# An antibody Fv against an HxlR-family regulator

The target was a bacterial transcriptional regulator of the HxlR family. Its site combined helices and loops: the stretch from a helix end through a polar, acidic loop, and a largely nonpolar helical surface nearer the C-terminus.

Target sequence: MATQQKSLCPINLALEVFGDRWSLLIVRDMMFAGKRHFREFLQSEEGISSNILTERLGKLVECGVLGKTDDPTHKQKAIYSLTPMGIDLLPVVTQIGIWGRKHTAATKASGAPAAALEKGGPPLQKKMRASLRKAHLGRADTA

Starting Fv: VH: QVQLQQSGAELVKPGASVKLSCKASGYTFTSHSMYWVKQRPGQGLEWIGEILPRSGLTNFNEKFKSKATLTVDKSSSTAYMQLSSLTSEDSAVYYCTRSLSSEYWGQGTLVTVSA VL: DIQMTQSPASLSVSVGETVTITCRASENIFLNLAWYQQKQGKSPQLLVYAALILADGVPSRFSGSGSGTQYSLKINSLQSEDFGSYYCQHHLGGRVTFGGGTKLEIK

Here is the predicted structure of the unmutated complex.
Amino acid sequence: MATQQKSLCPINLALEVFGDRWSLLIVRDMMFAGKRHFREFLQSEEGISSNILTERLGKLVECGVLGKTDDPTHKQKAIYSLTPMGIDLLPVVTQIGIWGRKHTAATKASGAPAAALEKGGPPLQKKMRASLRKAHLGRADTA
Amino acid sequence: QVQLQQSGAELVKPGASVKLSCKASGYTFTSHSMYWVKQRPGQGLEWIGEILPRSGLTNFNEKFKSKATLTVDKSSSTAYMQLSSLTSEDSAVYYCTRSLSSEYWGQGTLVTVSA
Amino acid sequence: DIQMTQSPASLSVSVGETVTITCRASENIFLNLAWYQQKQGKSPQLLVYAALILADGVPSRFSGSGSGTQYSLKINSLQSEDFGSYYCQHHLGGRVTFGGGTKLEIK
């Protein structure tokens, strides 16, 4: 699918991927809440509708942020996985959470995974990335 | 100030049903999940389920899926839990709590199932 | 489902001592762990969320640590008001499980 010619600024190009209301919330839920199935994503406090969720998951798969596979135990229940490209969004989601906790009316518990990763620093962030790779790519934790 | 006010103690007979309430105030009711937790006397905490007030979507601990029914009334900012086919195993304190990892809990409702 | 093993089940200690309570999950829970304190006859009160973050108003003698499958709550210089029951709680994939609890008693 060809897209209209736009600014080649890397920030602009990244926003074409995840600059909407919902894409990073879906990624957040996969990274920090362990969500993998459509019904689980609907259980967000932000209240995404099923129509919007369908469209956003499709976009994220098409863009290469997510992969979609059949659930080996339930063929009618697709499993969504972060790709390596998707896992690279961990620092992005973390920094958005840190910014939101500092500058908005976020509740104390909101953005808690980002605050925990900030507190734990690079060693904890590295462990989190390795855990995501194992869970979503089927790889053992590597240094 | 966030408050979760639960309904008063219930004394009920085996086989009956009871409907417990949790009235929320001090925040936007539809912005947060409501969770229900059981605690039998002298025992630990057990998650029953959750409800999203905006949509009415529920998610249950499988153990309680046929025991508990969760509903909300958005106009009164009140969450409800109905417990059916009561037995002595259902005698407990039941709490409501807002969102995961919550600072805000109701005061608990004691349910006593006695013949 | 994810199994949560909390230990010890009970602990008898003196004021001023340091206590560590542990929770082990049967699989990685990605820091989705909270610690609660419960005084007899009262609602649980949040101490720690996201494994590491102290809730507002909780004294700094409390701290949470861990990652992956192993998590701990530490209480330095135990005070008389710290006696009661403690529970860990995981929340991952739309599931919530509490640990079996630890009763902390005066020696």

Residues are numbered sequentially along each chain, not by an antibody numbering scheme. All structures and outcomes here were computed rather than measured, so every statement about binding is a prediction.

In the starting model, the heavy chain lay along target Leu42 to Glu45. The light chain reached target Phe32 to Gly34 and the surface from Lys108 to Ser131. Each variant was compared with the template, the best design up to that point, which at first was the starting Fv.

## The Glu45 loop and the light-chain contacts

The first variant combined heavy L52P and S99D, and was a far poorer predicted binder. In the template, heavy Leu52 packed against target Gln43, Ser44 and Glu45, while heavy Ser99 hydrogen-bonded to Glu45. The variant could not be placed with confidence, so its own contacts were unknown. Aspartate would bring a negative charge up to a glutamate, and proline would constrain CDR-H2 while offering less packing surface. Either might have been responsible.

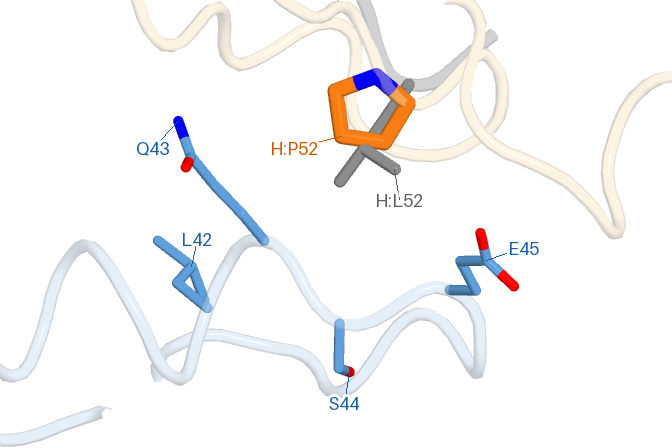
Heavy L52P near target Leu42, Gln43, Ser44 and Glu45, with the old side chain gray, the new one orange and the target's residues blue. Each close-up shows one of several predicted models, with close polar atoms joined by dashes; the text goes by what most predictions agree on, which may be fewer bonds.

Heavy S99A with light L31H was predicted to weaken binding greatly. Alanine lacks the hydroxyl that heavy Ser99 offered to target Glu45. Histidine put a polar ring where light Leu31 had nestled against target Leu124 and Met128. No reliable pose emerged, and the cost could not be divided between these plausible losses.

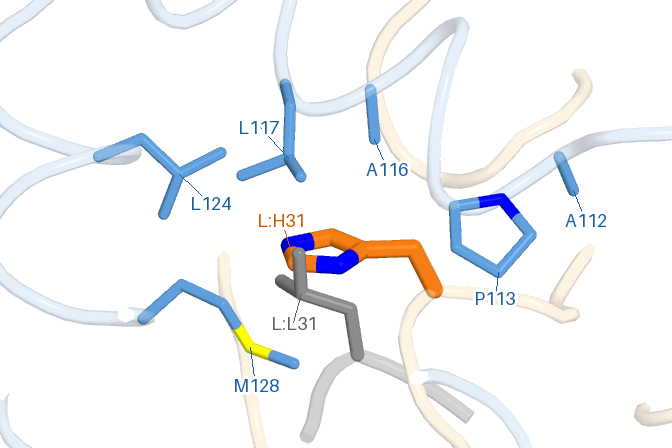
Light L31H among target Ala112, Pro113, Ala116, Leu117, Leu124 and Met128.

Light G93Q underperformed in silico. Light Gly93, in CDR-L3, had made a main-chain hydrogen bond with the main chain of target Ala33. Glutamine has the same backbone groups, and the variant's placement was uncertain, so the contacts did not explain the decline.

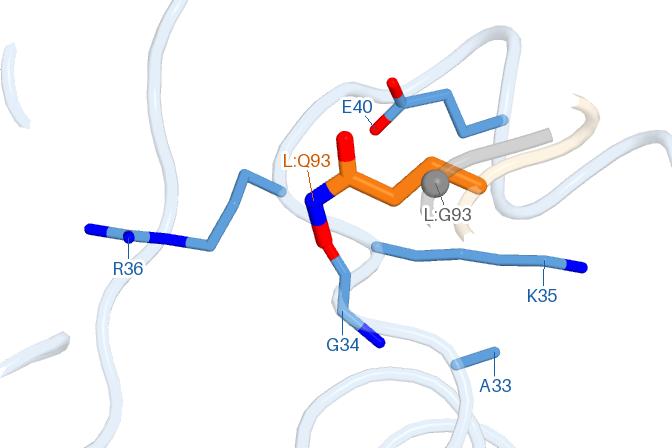
Light G93Q beside target Ala33, Gly34, Lys35, Arg36 and Glu40.

With heavy L57E, the modelled interaction became much weaker. Heavy Leu57 had rested against target Leu42, and the variant had no dependable binding geometry. A carboxylate is costly to strip of water and gains little against a leucine, so the likely problem was a charge placed at a hydrophobic contact.

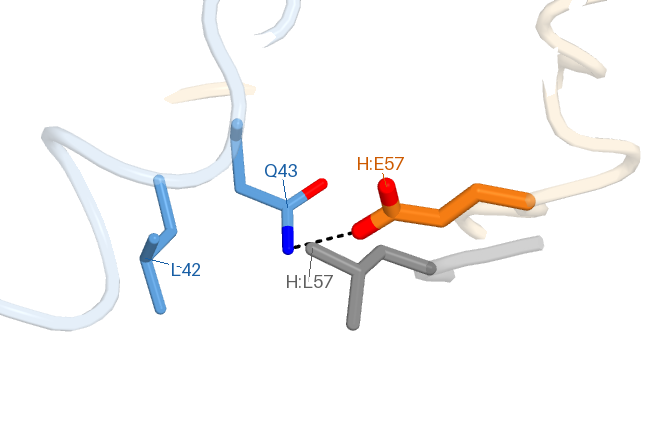
Heavy L57E next to target Leu42 and Gln43.

Light L31V together with light D56Y gave a much poorer predicted binder. Valine remains hydrophobic but is shorter than leucine, and may not have reached target Leu124 and Met128. Light Asp56 had packed against target Lys108 and formed a salt bridge with it, which neutral tyrosine cannot do. The model did not settle on a pose, and neither mutation could be singled out.

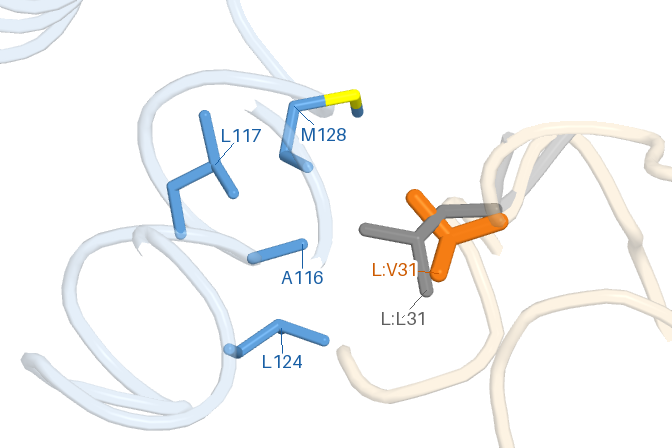
Light L31V with target Ala116, Leu117, Leu124 and Met128, the variant laid onto the template's pose.

## CDR-H2 along Leu42 and Gln43

Heavy T58Q was predicted to weaken binding sharply, and left the complex poorly defined. Heavy Thr58 had hydrogen-bonded to target Gln43 through its backbone, which glutamine could in principle also do. The contacts therefore offered no direct explanation.

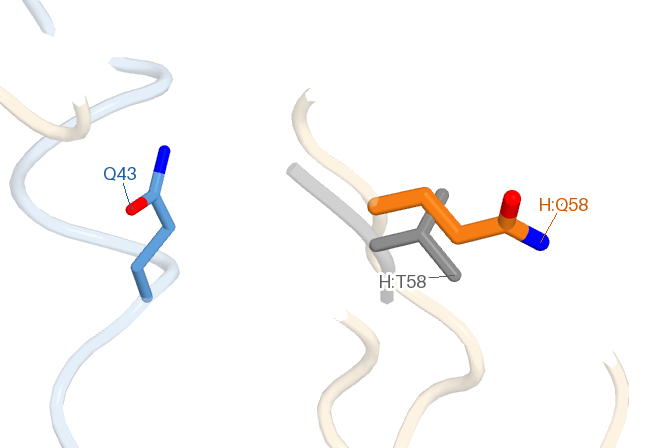
Heavy T58Q beside target Gln43.

Heavy L58, introduced by the mutation T58L, also underperformed by a wide margin in silico, again without a trustworthy pose. Polar and nonpolar replacements had now fared alike. Both lack threonine's hydroxyl and its branch at the beta carbon, so I suspect that threonine helped hold the local shape of the heavy chain.

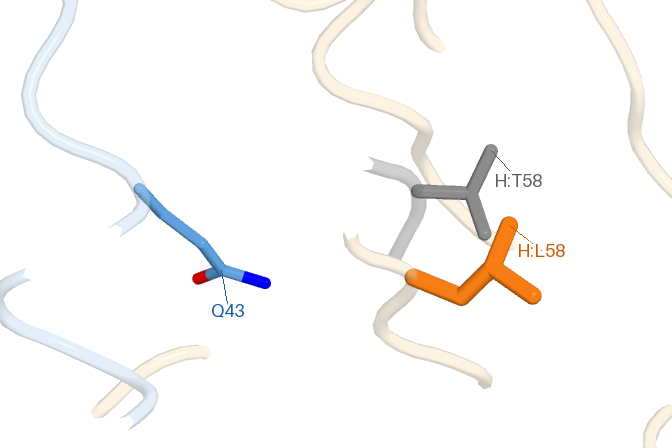
Heavy T58L beside target Gln43.

The modelled interaction was far weaker when heavy L52G was paired with heavy L57F. Glycine removed the side chain that had covered target Gln43 to Glu45, and phenylalanine presented a larger, flatter group toward target Leu42. Lost packing, a looser loop or crowding could each have contributed, but the prediction was too uncertain to tell them apart.

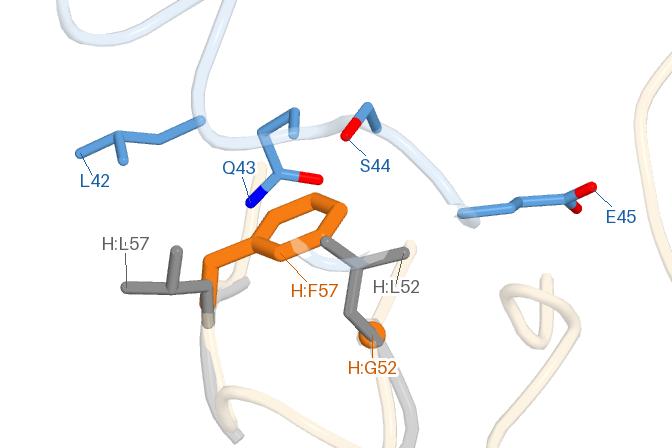
Heavy L52G and L57F with target Leu42, Gln43, Ser44 and Glu45, the variant laid onto the template's pose.

## Around CDR-L2 and target Ala112

Light I53G made a far poorer predicted binder. Light Ile53 had packed on target Ala115 and Ala116. Alanines leave a shallow helix face that a larger aliphatic side chain can cover, and glycine supplies no such cover while adding flexibility. That explanation rests on the template, since the variant found no convincing placement.

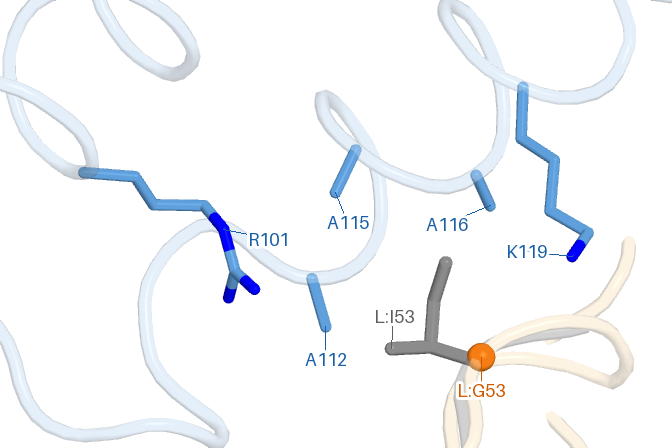
Light I53G with target Arg101, Ala112, Ala115, Ala116 and Lys119, the variant laid onto the template's pose.

Light Y49E combined with light G93W was predicted to weaken binding. The framework residue light Tyr49 had lain across target Lys108, Ala109 and Ala112 and hydrogen-bonded to the Lys108 backbone. Glutamate might suit a nearby lysine, but cannot replace the ring's packing surface. Tryptophan added considerable bulk where light Gly93 had met target Ala33. With an unresolved pose and simultaneous mutations, the cause stayed open.

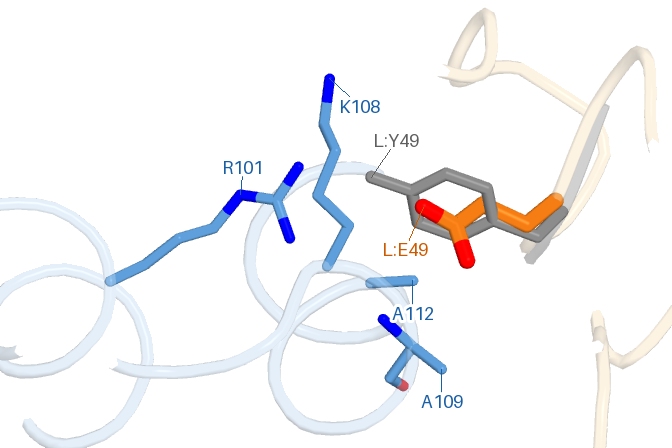
Light Y49E near target Arg101, Lys108, Ala109 and Ala112.

## CDR-L3 and CDR-L1

Light G93R outperformed the template in silico. Light Arg93 retained the main-chain hydrogen bond with target Ala33 and added packing on Gly34. Elsewhere, heavy Glu50 came to pack on target Gln43, while heavy Thr58 lost its backbone bond to that residue, so that bond was evidently dispensable.

The light-chain position could thus accept a side chain, although glutamine had done worse than glycine. Arginine's long stem may have suited the exposed backbone at target Gly34, and its charge may have suited nearby Glu40, though no salt bridge was seen. This variant became the template.

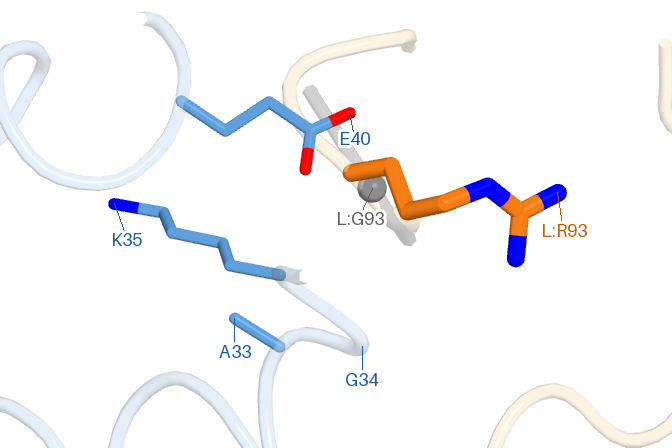
Light G93R beside target Ala33, Gly34, Lys35 and Glu40.

Heavy S101T with light F30L left predicted binding essentially unchanged. Serine and threonine at heavy position 101 both only grazed target Ala109. Light Phe30 had packed on target Met128 and Ser131, whereas leucine kept just the Met128 contact, and light Leu92 lost its packing on target Gly34. A smaller hydrophobic residue seemed tolerable, at least in this combination. Neither mutation was carried forward.

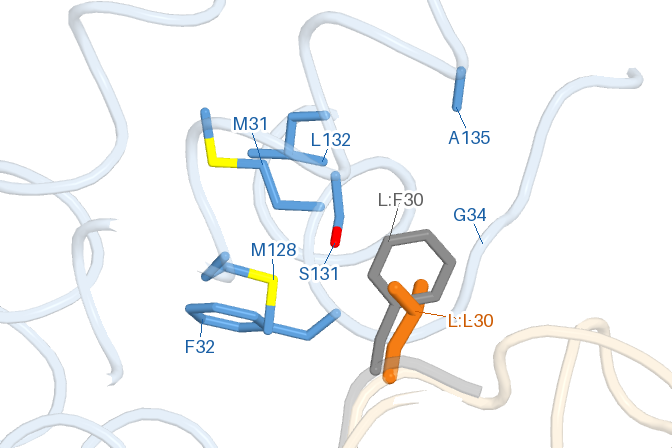
Light F30L among target Met31, Phe32, Gly34, Met128, Ser131, Leu132 and Ala135.

Light L92F with light G94N was predicted to strengthen binding. Light Phe92 packed on target Ala33 and Gly34, as leucine had. Light Gly94 had made no consistent contact, but asparagine packed on target Glu40 and hydrogen-bonded to its backbone. Farther away, light Phe30 gained packing on target Leu132, and light Ile53 on target Lys119.

A short amide is well suited to meeting exposed backbone, and an aromatic ring can lie flat over small residues. Either or both could account for the gain, since they were not tried separately. Both joined light Arg93 in the new template.

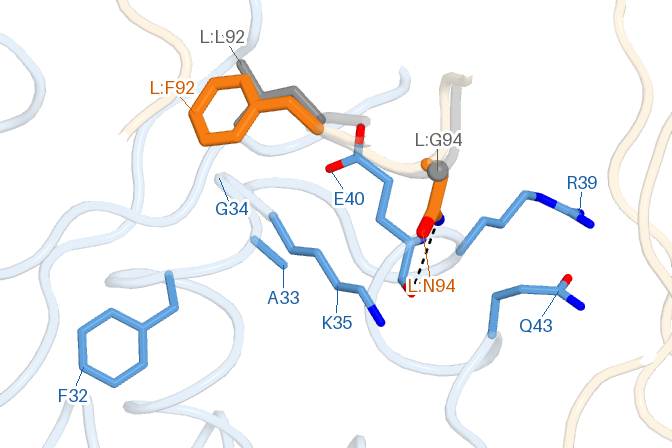
Light L92F and G94N with target Phe32, Ala33, Gly34, Lys35, Arg39, Glu40 and Gln43.

## The heavy-chain loops

Heavy S101T, now on its own, made no appreciable difference to the modelled interaction. Threonine packed on target Ala109, which serine had only brushed. The extra methyl group apparently added too little to matter, and the template kept serine.

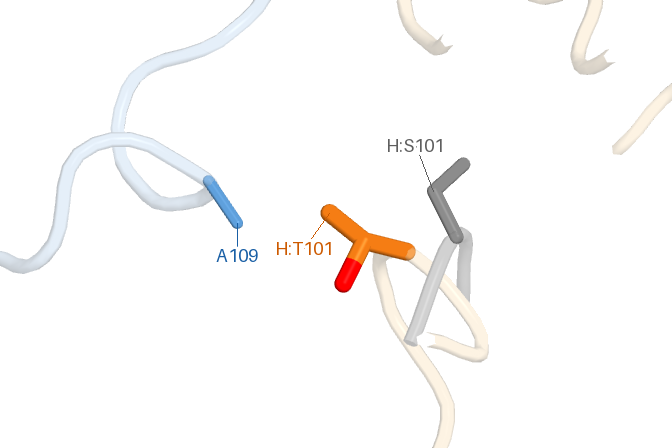
Heavy S101T next to target Ala109.

Heavy S55T performed on a par with the template in silico. Heavy Ser55 had no persistent target contact, and threonine made only a glancing one with target Gly47. Heavy Leu57 gained packing on target Gln43, while light Tyr49 lost its hydrogen bond to the target Lys108 backbone. This looked like a peripheral position, and the mutation was not kept.

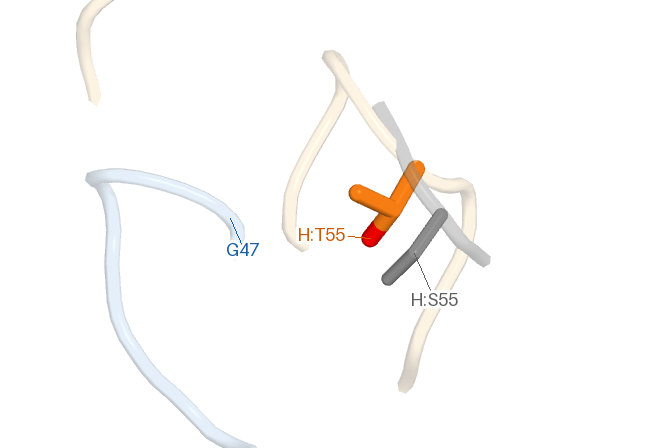
Heavy S55T near target Gly47.

Predicted binding also held level with heavy S33N. In the template, heavy Ser33 packed on target Glu45 and hydrogen-bonded to it through both backbone and side chain. Asparagine kept the packing and backbone bond, but exchanged the side-chain bond for bonds to target Gln43 and its backbone.

The neighbours shifted too. Heavy Leu57 gained packing on target Gln43 and heavy Thr58 a backbone bond to target Arg39, while heavy Leu52 lost its packing on target Gln43 and Ser44, and heavy Asn59 its packing on Gln43. Gains and losses seemed to cancel, and serine stayed.

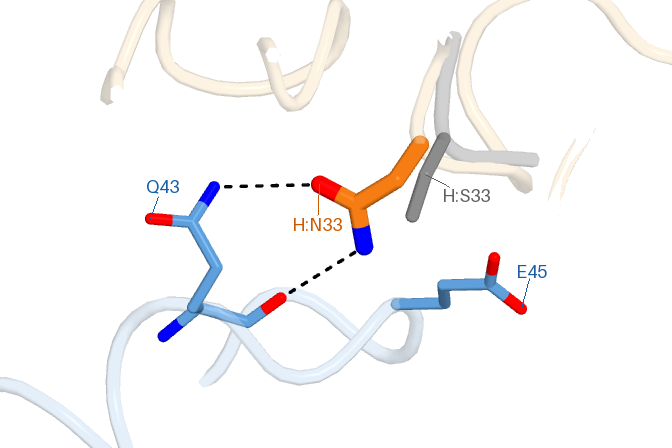
Heavy S33N with target Gln43 and Glu45.

Heavy R54W was a poorer predicted binder. Heavy Arg54 had only skimmed target Glu45, Glu46 and Gly47, whereas tryptophan packed on Ser44 and Glu45. However, heavy Ser33 lost its backbone bond to target Glu45, heavy Glu50 its packing on Gln43, and heavy Leu52 its packing on Ser44. The bulky ring probably disturbed these neighbours, and removing a positive charge beside an acidic loop may have added to the cost. The template was retained.

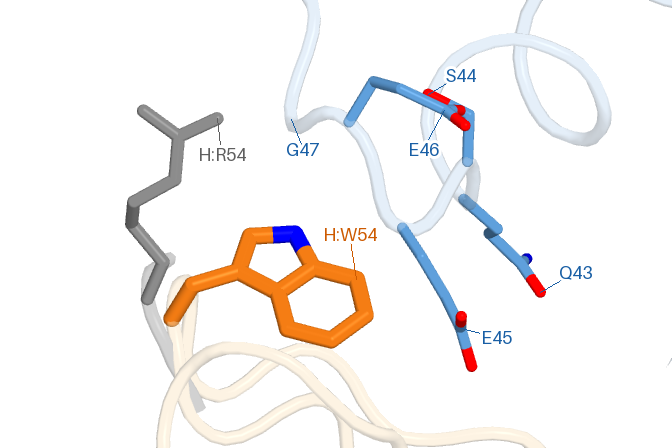
Heavy R54W along target Gln43, Ser44, Glu45, Glu46 and Gly47.

## The resulting complex

The best design overall carried light L92F, G93R and G94N, all in CDR-L3, with the heavy chain unchanged. It was a far better predicted binder than the starting Fv, and its interface was modelled with confidence.

Final Fv: VH: QVQLQQSGAELVKPGASVKLSCKASGYTFTSHSMYWVKQRPGQGLEWIGEILPRSGLTNFNEKFKSKATLTVDKSSSTAYMQLSSLTSEDSAVYYCTRSLSSEYWGQGTLVTVSA VL: DIQMTQSPASLSVSVGETVTITCRASENIFLNLAWYQQKQGKSPQLLVYAALILADGVPSRFSGSGSGTQYSLKINSLQSEDFGSYYCQHHFRNRVTFGGGTKLEIK

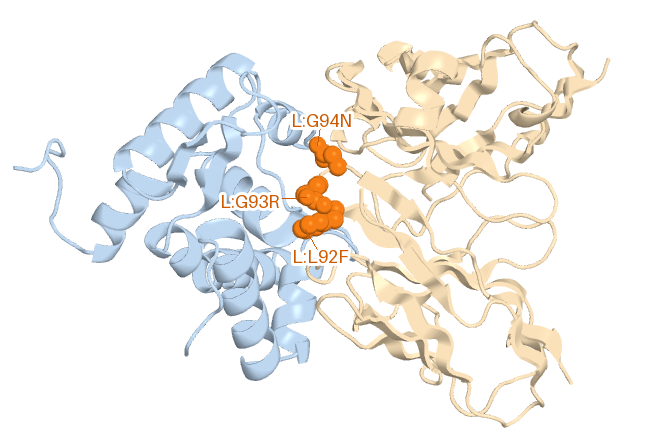
The whole final complex, with the target pale blue, the binder pale orange and the side chains that differ from the start shown as orange spheres.

## What this target wants from a binder

Around target Leu42 to Glu45, the predictions favored small hydrogen-bonding residues facing Glu45 (heavy Ser99, and serine or asparagine at heavy 33), flanked by heavy Leu52 and Leu57. They also favored threonine at heavy 58 and arginine over tryptophan at heavy 54.

On the helical surface, they favored hydrophobic cover: light Phe30 and Leu31 around target Met128, light Ile53 over target Ala115 and Ala116, and light Tyr49 across target Lys108 to Ala112, with light Asp56 pairing with Lys108. The evidence for heavy 52 and 99 and light 31, 49 and 56 came only from paired mutations, so those preferences are less certain.

The predicted gains came from CDR-L3, where light Phe92, Arg93 and Asn94 covered target Ala33 and Gly34 and reached the Glu40 backbone. The predictions argued against charge facing target Leu42, stripping the side chain from light 53, and bulk that displaces the contacts around target Glu45. Extra contact at the rim, as at heavy 55 and 101, brought no predicted benefit.